Q: What surface does this nanobody cover on its target, the endoribonuclease YbeY from Halieaceae?

Target sequence: MTARVTIDRNTHVPTPADGLIKAWTTETLAASSRGKVEYPEICIRITDKEEAAHFNKVYRSKTQATNVLSFPADLPPGTPSGLLGDLVICAQVVQQEAKLQNKSEEAHWAHMVIHGVLHLLGHDHQVPTDADAMEALEVELLERFSFPNPYELTESSEGAQP

Starting nanobody: EVQLVESGGGLVQPGGSLRLSCVGSGRTDSLLIQGWYRQAPGQEPEFLARIAWDGSTNYADSVKGRFTISRDLAKSTVYLQMDYLKPEDTAVYYCNALDYARERHAWGQGTQVTVSS

The predicted pose of the binder on its target:
């Protein structure tokens, strides 16, 4: 499976190399059976905290932490397309969350990218059973890249969250 | 709740120029990134250009140097200036935007551009 991943950066905070982000995206696409697109297309914008804060201030609805936003393309019915949608990821929030949760920045970035791509594929975590399935897939994908389970509770771990 | 309407399409000769407009109405202050795609019959939609909230732009390699995206915030309008048009540019052109409030894309109805040989 060959995916077109376009990455656009507007931040001075260090972020993972394009190759890493593309690998995480491609593996997530391959692991999910949702959609039948042979050549999926995803656009990723990496922003700073000012842009993320502006939109959160304007819209205070049920947006979780402002680390990653997913915008599915939602093309009209009957329009075959590989365009899945866009991710907008705030680099400063991802960096701060990694620090607060004692995670490596790379592990937390991988989790955010995988999480966002699963949302573009139609996975959802608003209902407990859907959340369990989505989190299980996230853990499986992270393990393929040798990252620990971010939801681990076996060591009485506190606060492992996306 | 956001509506996008394209205009400016039409018939143009190879080598000519055309300027598309995309007028937004409704809660246009919720639009994060705005851009243009095109779709020829029987083909996948193709990303062309986008302009982000901070004014930064991004272009597909196929149109870089020939197409220019710009905007007029006061008119809630995004433009696509297309120069050196080729028959291969014949397609329906769609503007779109990332609607932050709805966490989805908003799409226009499309405008036909035909580059006759």

A: It covers a target helix bearing Phe55 and Tyr59, strands carrying Arg45, Phe71 and Asp86, and a loop containing Leu75 and Leu83. Numbering is sequential along each chain, with no antibody scheme applied. All structures and binding outcomes here are computed, not measured.

Q: What's the likely effect of Trp53→Lys, in the binder's CDR2?

A: Likely no real change in binding. Tryptophan rests against the target's Glu51, His54 and Phe55, while lysine finds no lasting partner, even with an acid nearby. The large ring seems dispensable here, but without a gain the parent sequence stays as it is.

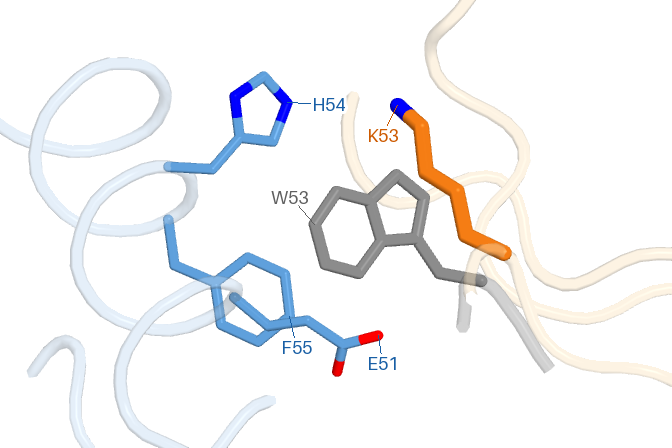
Trp53→Lys, with the old side chain gray, the new one orange, and target Glu51, His54 and Phe55 blue. Only one of the repeated predictions is pictured each time, with dashes for its possible hydrogen bonds; only those that persist from model to model count as bonds in the text.

Q: Were the binder to carry Leu31→Met in CDR1, how would it fare?

A: Likely on par with the parent sequence, so leucine stays. Either side chain only grazes the target's Phe55, which may be why exchanging one hydrophobic group for another matters little.

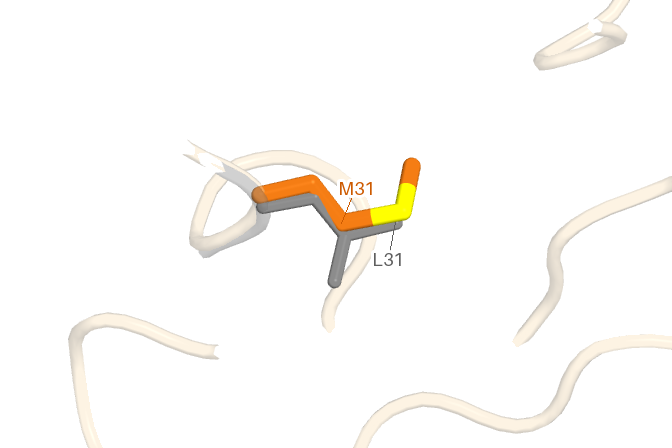
Leu31→Met, with no target residue close enough to be drawn.

Q: Does Leu32→Val, next door, improve the fit?

A: No, predicted binding is unchanged. Leucine reaches the target's Glu51, Phe55 and Val88, whereas the shorter valine keeps only Phe55. The extra reach apparently adds little, and the mutation is not carried forward.

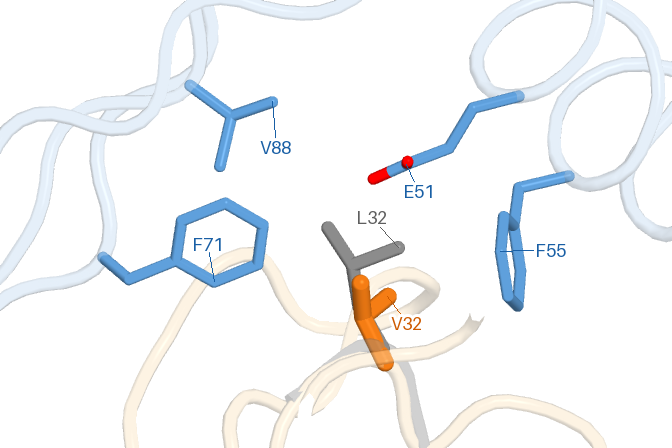
Leu32→Val beside target Glu51, Phe55, Phe71 and Val88.

Q: What should we expect from Trp53→Tyr + Glu103→Ala, in CDR2 and CDR3?

A: Probably no real change, so neither is kept. Tyrosine preserves contact with the target's Glu51 and Phe55 but gives up His54. At binder position 103, glutamate and alanine both merely skim the target strand around Phe71, so there seems little to lose.

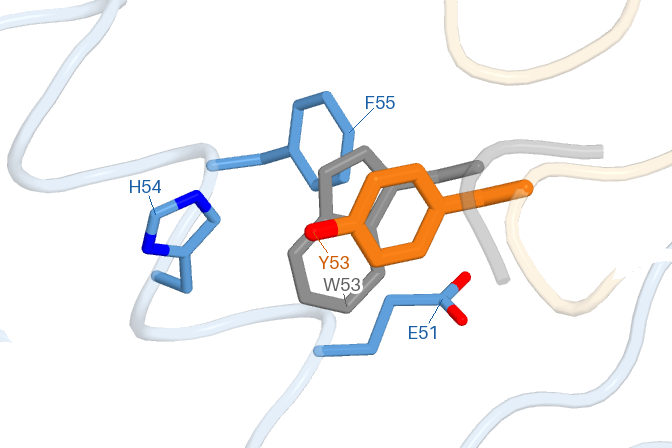
Trp53→Tyr beside target Glu51, His54 and Phe55.

Q: How would a candidate with Tyr100→Met in CDR3 compare?

A: Likely level with the parent sequence, which stands. Tyrosine lies against the target's Phe55, Tyr59 and Leu69 and hydrogen-bonds to Asn56. Methionine loses that bond and meets target Phe55, Val58 and Phe71. One set of hydrophobic contacts may be replacing another.

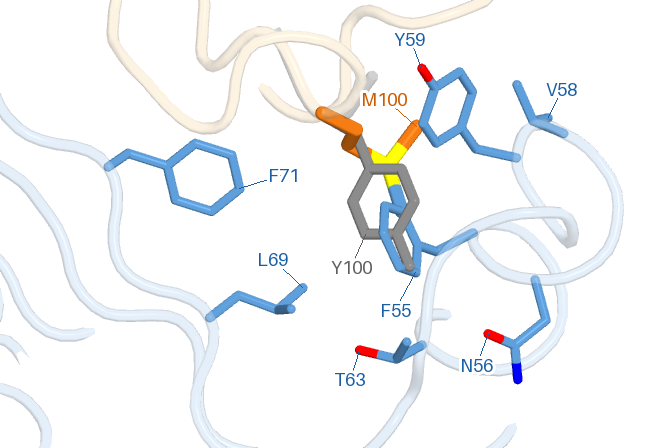
Tyr100→Met among target Phe55, Asn56, Val58, Tyr59, Leu69 and Phe71.

Q: Does Ser30→Asn + Tyr100→Arg improve complementarity?

A: No, modelled binding is about the same, and both are set aside. In CDR1, Ser30 makes a backbone hydrogen bond with the target's Tyr59, while asparagine has no steady contact. The new arginine lies along target Phe55, Val58 and Tyr59 and bonds to the backbone of His54. Its long hydrocarbon stem may partly stand in for the ring.

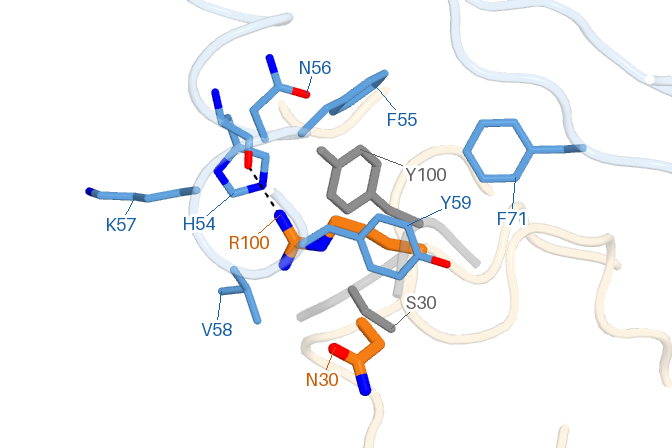
Ser30→Asn + Tyr100→Arg near target His54, Phe55, Val58 and Tyr59.

Q: What's the likely effect of Ile33→Thr + Trp53→Asn?

A: Likely a loss in binding, so the pair is dropped. CDR1's Ile33 leans on the target's Arg45, which threonine hardly reaches. Asparagine keeps target Phe55 but loses Glu51 and His54. Making both side chains smaller and more polar may thin the interface too much. Lysine's tolerance at position 53 casts suspicion on threonine, but neither mutation is isolated.

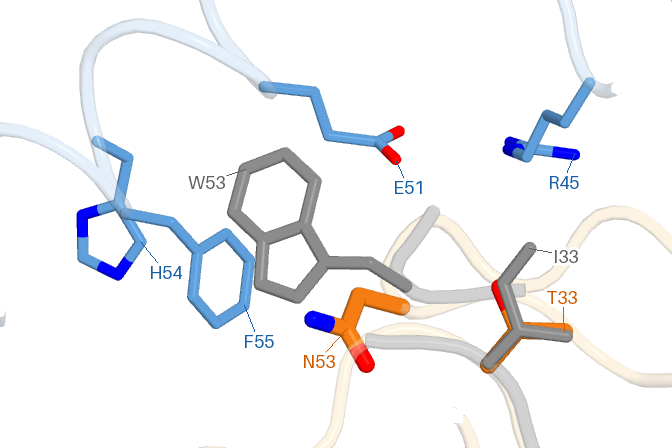
Ile33→Thr + Trp53→Asn near target Arg45, Glu51, His54 and Phe55.

Q: Were the binder to carry Asn58→Arg in CDR2, how would it fare?

A: Likely better, and this candidate becomes the parent sequence. Asparagine only brushes the target's Thr6, while arginine settles against both Thr6 and Asp8. A long, positive side chain plausibly suits this acidic spot on the strand. Elsewhere, binder Tyr100 gains contact with target Arg60, and binder Glu103 forms a salt bridge to that same arginine.

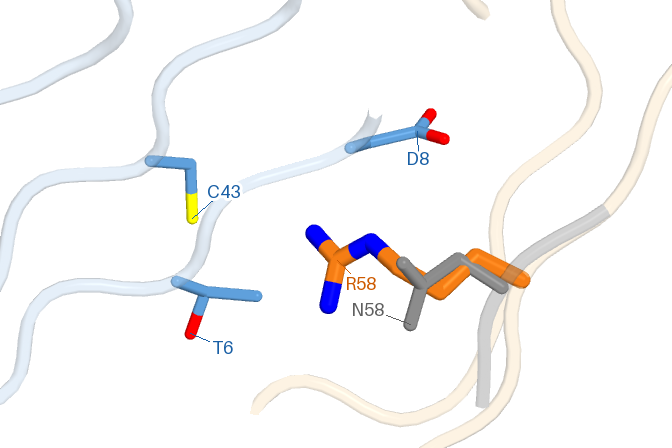
Asn58→Arg beside target Thr6, Asp8 and Cys43.

Q: Does Asp29→Ser in CDR1 improve the interface?

A: No, predicted binding worsens, so aspartate stays. In the parent sequence it sits against the target's Tyr59, with hydrogen bonds through both side chain and backbone. Serine keeps only the backbone bond, and binder Ser30 also loses its hold on Tyr59. The carboxylate may help seat this loop against the helix.

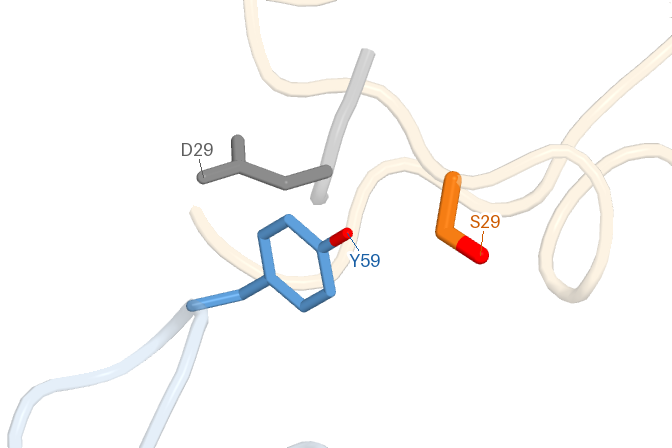
Asp29→Ser beside target Tyr59.

Q: What is Asp54→Met in CDR2 likely to do?

A: A large loss in binding is predicted, and the candidate is discarded. Aspartate forms a salt bridge with the target's Arg45 and a hydrogen bond with Asn10, despite the like charge of target Glu51 nearby. Methionine offers no such polar grip, which may explain the loss. However, this candidate cannot be placed reliably on the target, so its contacts are unknown.

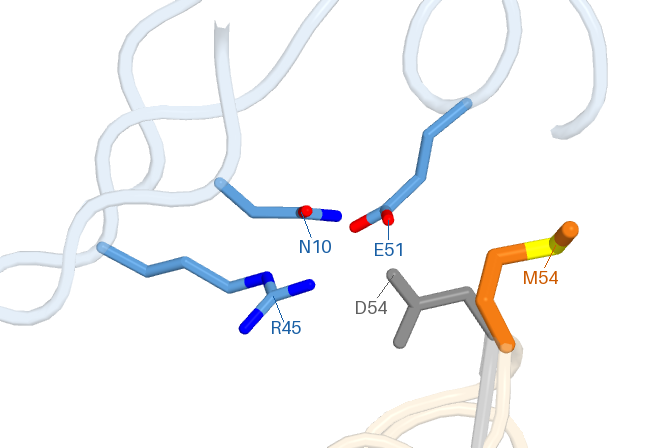
Asp54→Met laid onto the parent sequence's pose, near target Asn10, Arg45 and Glu51.

Q: How would Arg50→Pro, also in CDR2, fare against the parent sequence?

A: Likely far worse, so arginine stays. Its salt bridge to the target's Asp86 disappears, leaving proline in faint contact with target Asp8. Binder Asp54 also loses its bridge to target Arg45, and binder Arg58 leaves target Thr6. Beyond removing a charge, proline may distort the backbone that positions these neighbours.

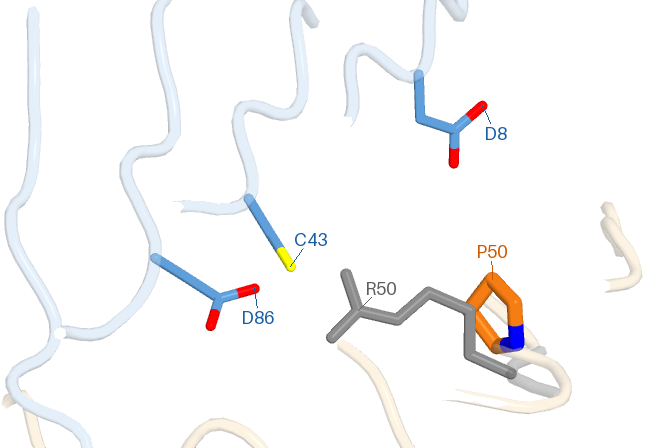
Arg50→Pro near target Asp8, Cys43 and Asp86.

Q: Does Leu32→Phe + His105→Phe make for a better fit?

A: No, computed binding is unchanged, and neither is adopted. Binder position 32 keeps the target's Phe55 and Val88 but loses Glu51 and Phe71. In CDR3, Phe105 gives up histidine's hydrogen bonds to target Asp86 and the Phe71 backbone. It still covers target Phe71, Pro72 and Ala73, retains the backbone bond to Pro72, and now presses against Gly85 and Asp86. Broader contact may offset the lost bonds.

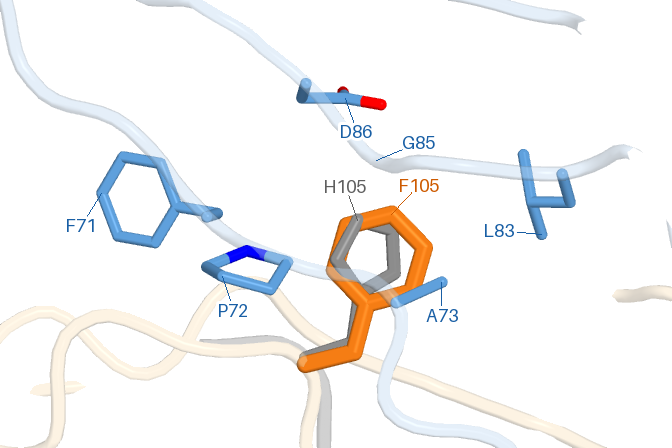
His105→Phe among target Phe71, Pro72, Ala73, Gly85 and Asp86.

Q: What's the likely effect of Leu32→Ser + Asp54→Ser?

A: Likely a large loss, so the parent sequence stands. Binder Ser32 abandons leucine's contacts with the target's Glu51, Phe55, Phe71 and Val88. Binder Ser54 loses target Asn10 and Arg45 and only grazes Asp8, and the nanobody shifts position. The loss fits the methionine result at position 54, though removing hydrophobic contact at position 32 could also contribute.

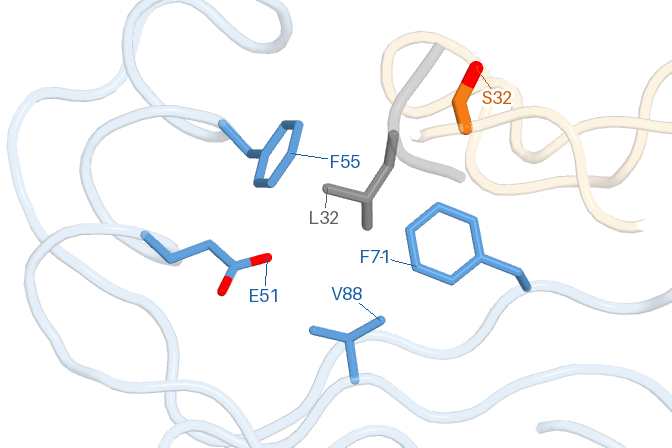
Leu32→Ser near target Glu51, Phe55, Phe71 and Val88.

Q: Were the binder to carry Trp53→Tyr + Glu103→Leu, how would it compare?

A: Likely better, and both join the parent sequence. Tyrosine loses the target's Glu51 but stays against His54 and Phe55, adding a hydrogen bond to His54. Leucine trades glutamate's salt bridge with target Arg60 for hydrophobic contact with Leu69 and Phe71. The same tyrosine paired with alanine shows no predicted gain, hinting that leucine's bulk matters. That candidate has a different parent sequence, though, so the credit stays with the pair.

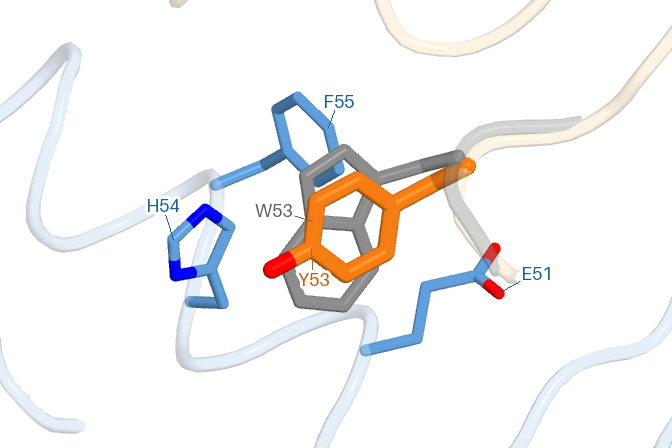
Trp53→Tyr beside target Glu51, His54 and Phe55.

Q: Does Ala52→Gln + His105→Met improve complementarity?

A: Yes, predicted binding improves, and both are kept. In CDR2, alanine scarcely reaches the target's Arg45, whereas glutamine lies against both Arg45 and Asp8 and hydrogen-bonds to each. Its amide can both donate and accept, which may suit these opposite charges. Methionine loses histidine's side-chain hydrogen bonds but fits against target Phe71, Pro72, Ala73, Gly85 and Asp86, keeping the backbone bond to Pro72. The two mutations' contributions cannot be separated.

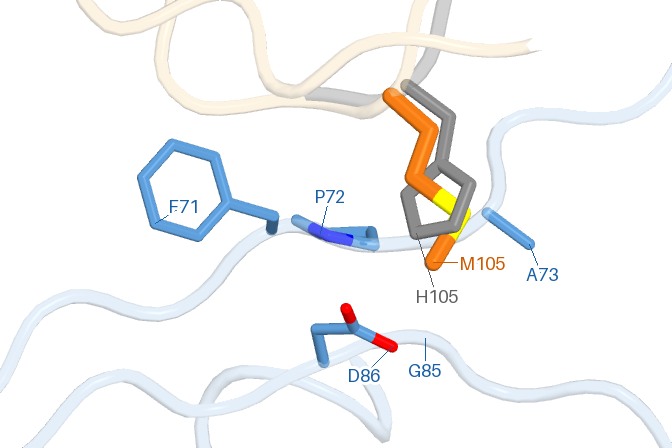
His105→Met among target Phe71, Pro72, Ala73, Gly85 and Asp86.

Q: Which candidate is best overall?

A: The one carrying Ala52→Gln + Trp53→Tyr + Asn58→Arg + Glu103→Leu + His105→Met. It is predicted to bind far better than the starting nanobody, with a confidently modelled interface.

Its sequence: EVQLVESGGGLVQPGGSLRLSCVGSGRTDSLLIQGWYRQAPGQEPEFLARIQYDGSTRYADSVKGRFTISRDLAKSTVYLQMDYLKPEDTAVYYCNALDYARLRMAWGQGTQVTVSS

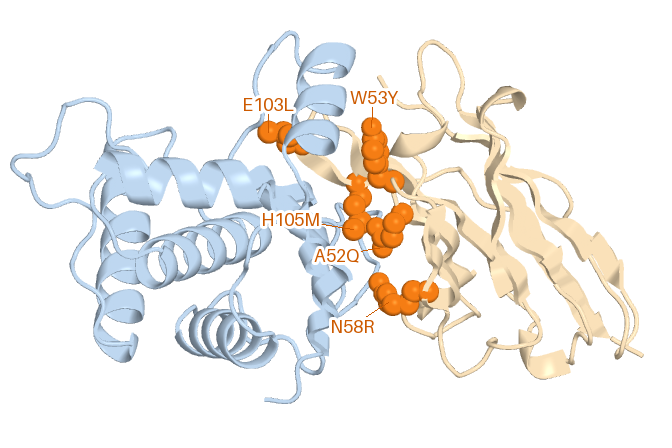
The whole final complex, with the target pale blue, the binder pale orange, and side chains that differ from the start as orange spheres.

Q: So what does this target want from a binder?

A: Over the charged strands, the predictions favor matching polar side chains from CDR2. Binder Arg50 pairs with target Asp86, binder Arg58 with target Asp8, and binder Gln52 spans target Asp8 and Arg45. They also favor keeping the binder's Asp54, although its only steady contact in the final model is target Asn10.

Around the target's Phe55, Leu69 and Phe71, they favor aromatic or hydrophobic groups, supplied by the binder's Leu32, Tyr53, Tyr100, Leu103 and Met105. Several of these positions tolerate substitutes, even long charged ones at 53 and 100. At the edges, binder Asp29 holds target Tyr59, while the framework's Tyr37, Glu44 and Trp107, never varied here, meet the target loop around Leu83.

The predictions argue against proline at binder position 50, removing the aspartates at 29 or 54, and the paired swaps to smaller polar residues at 32 and 54 or at 33 and 53.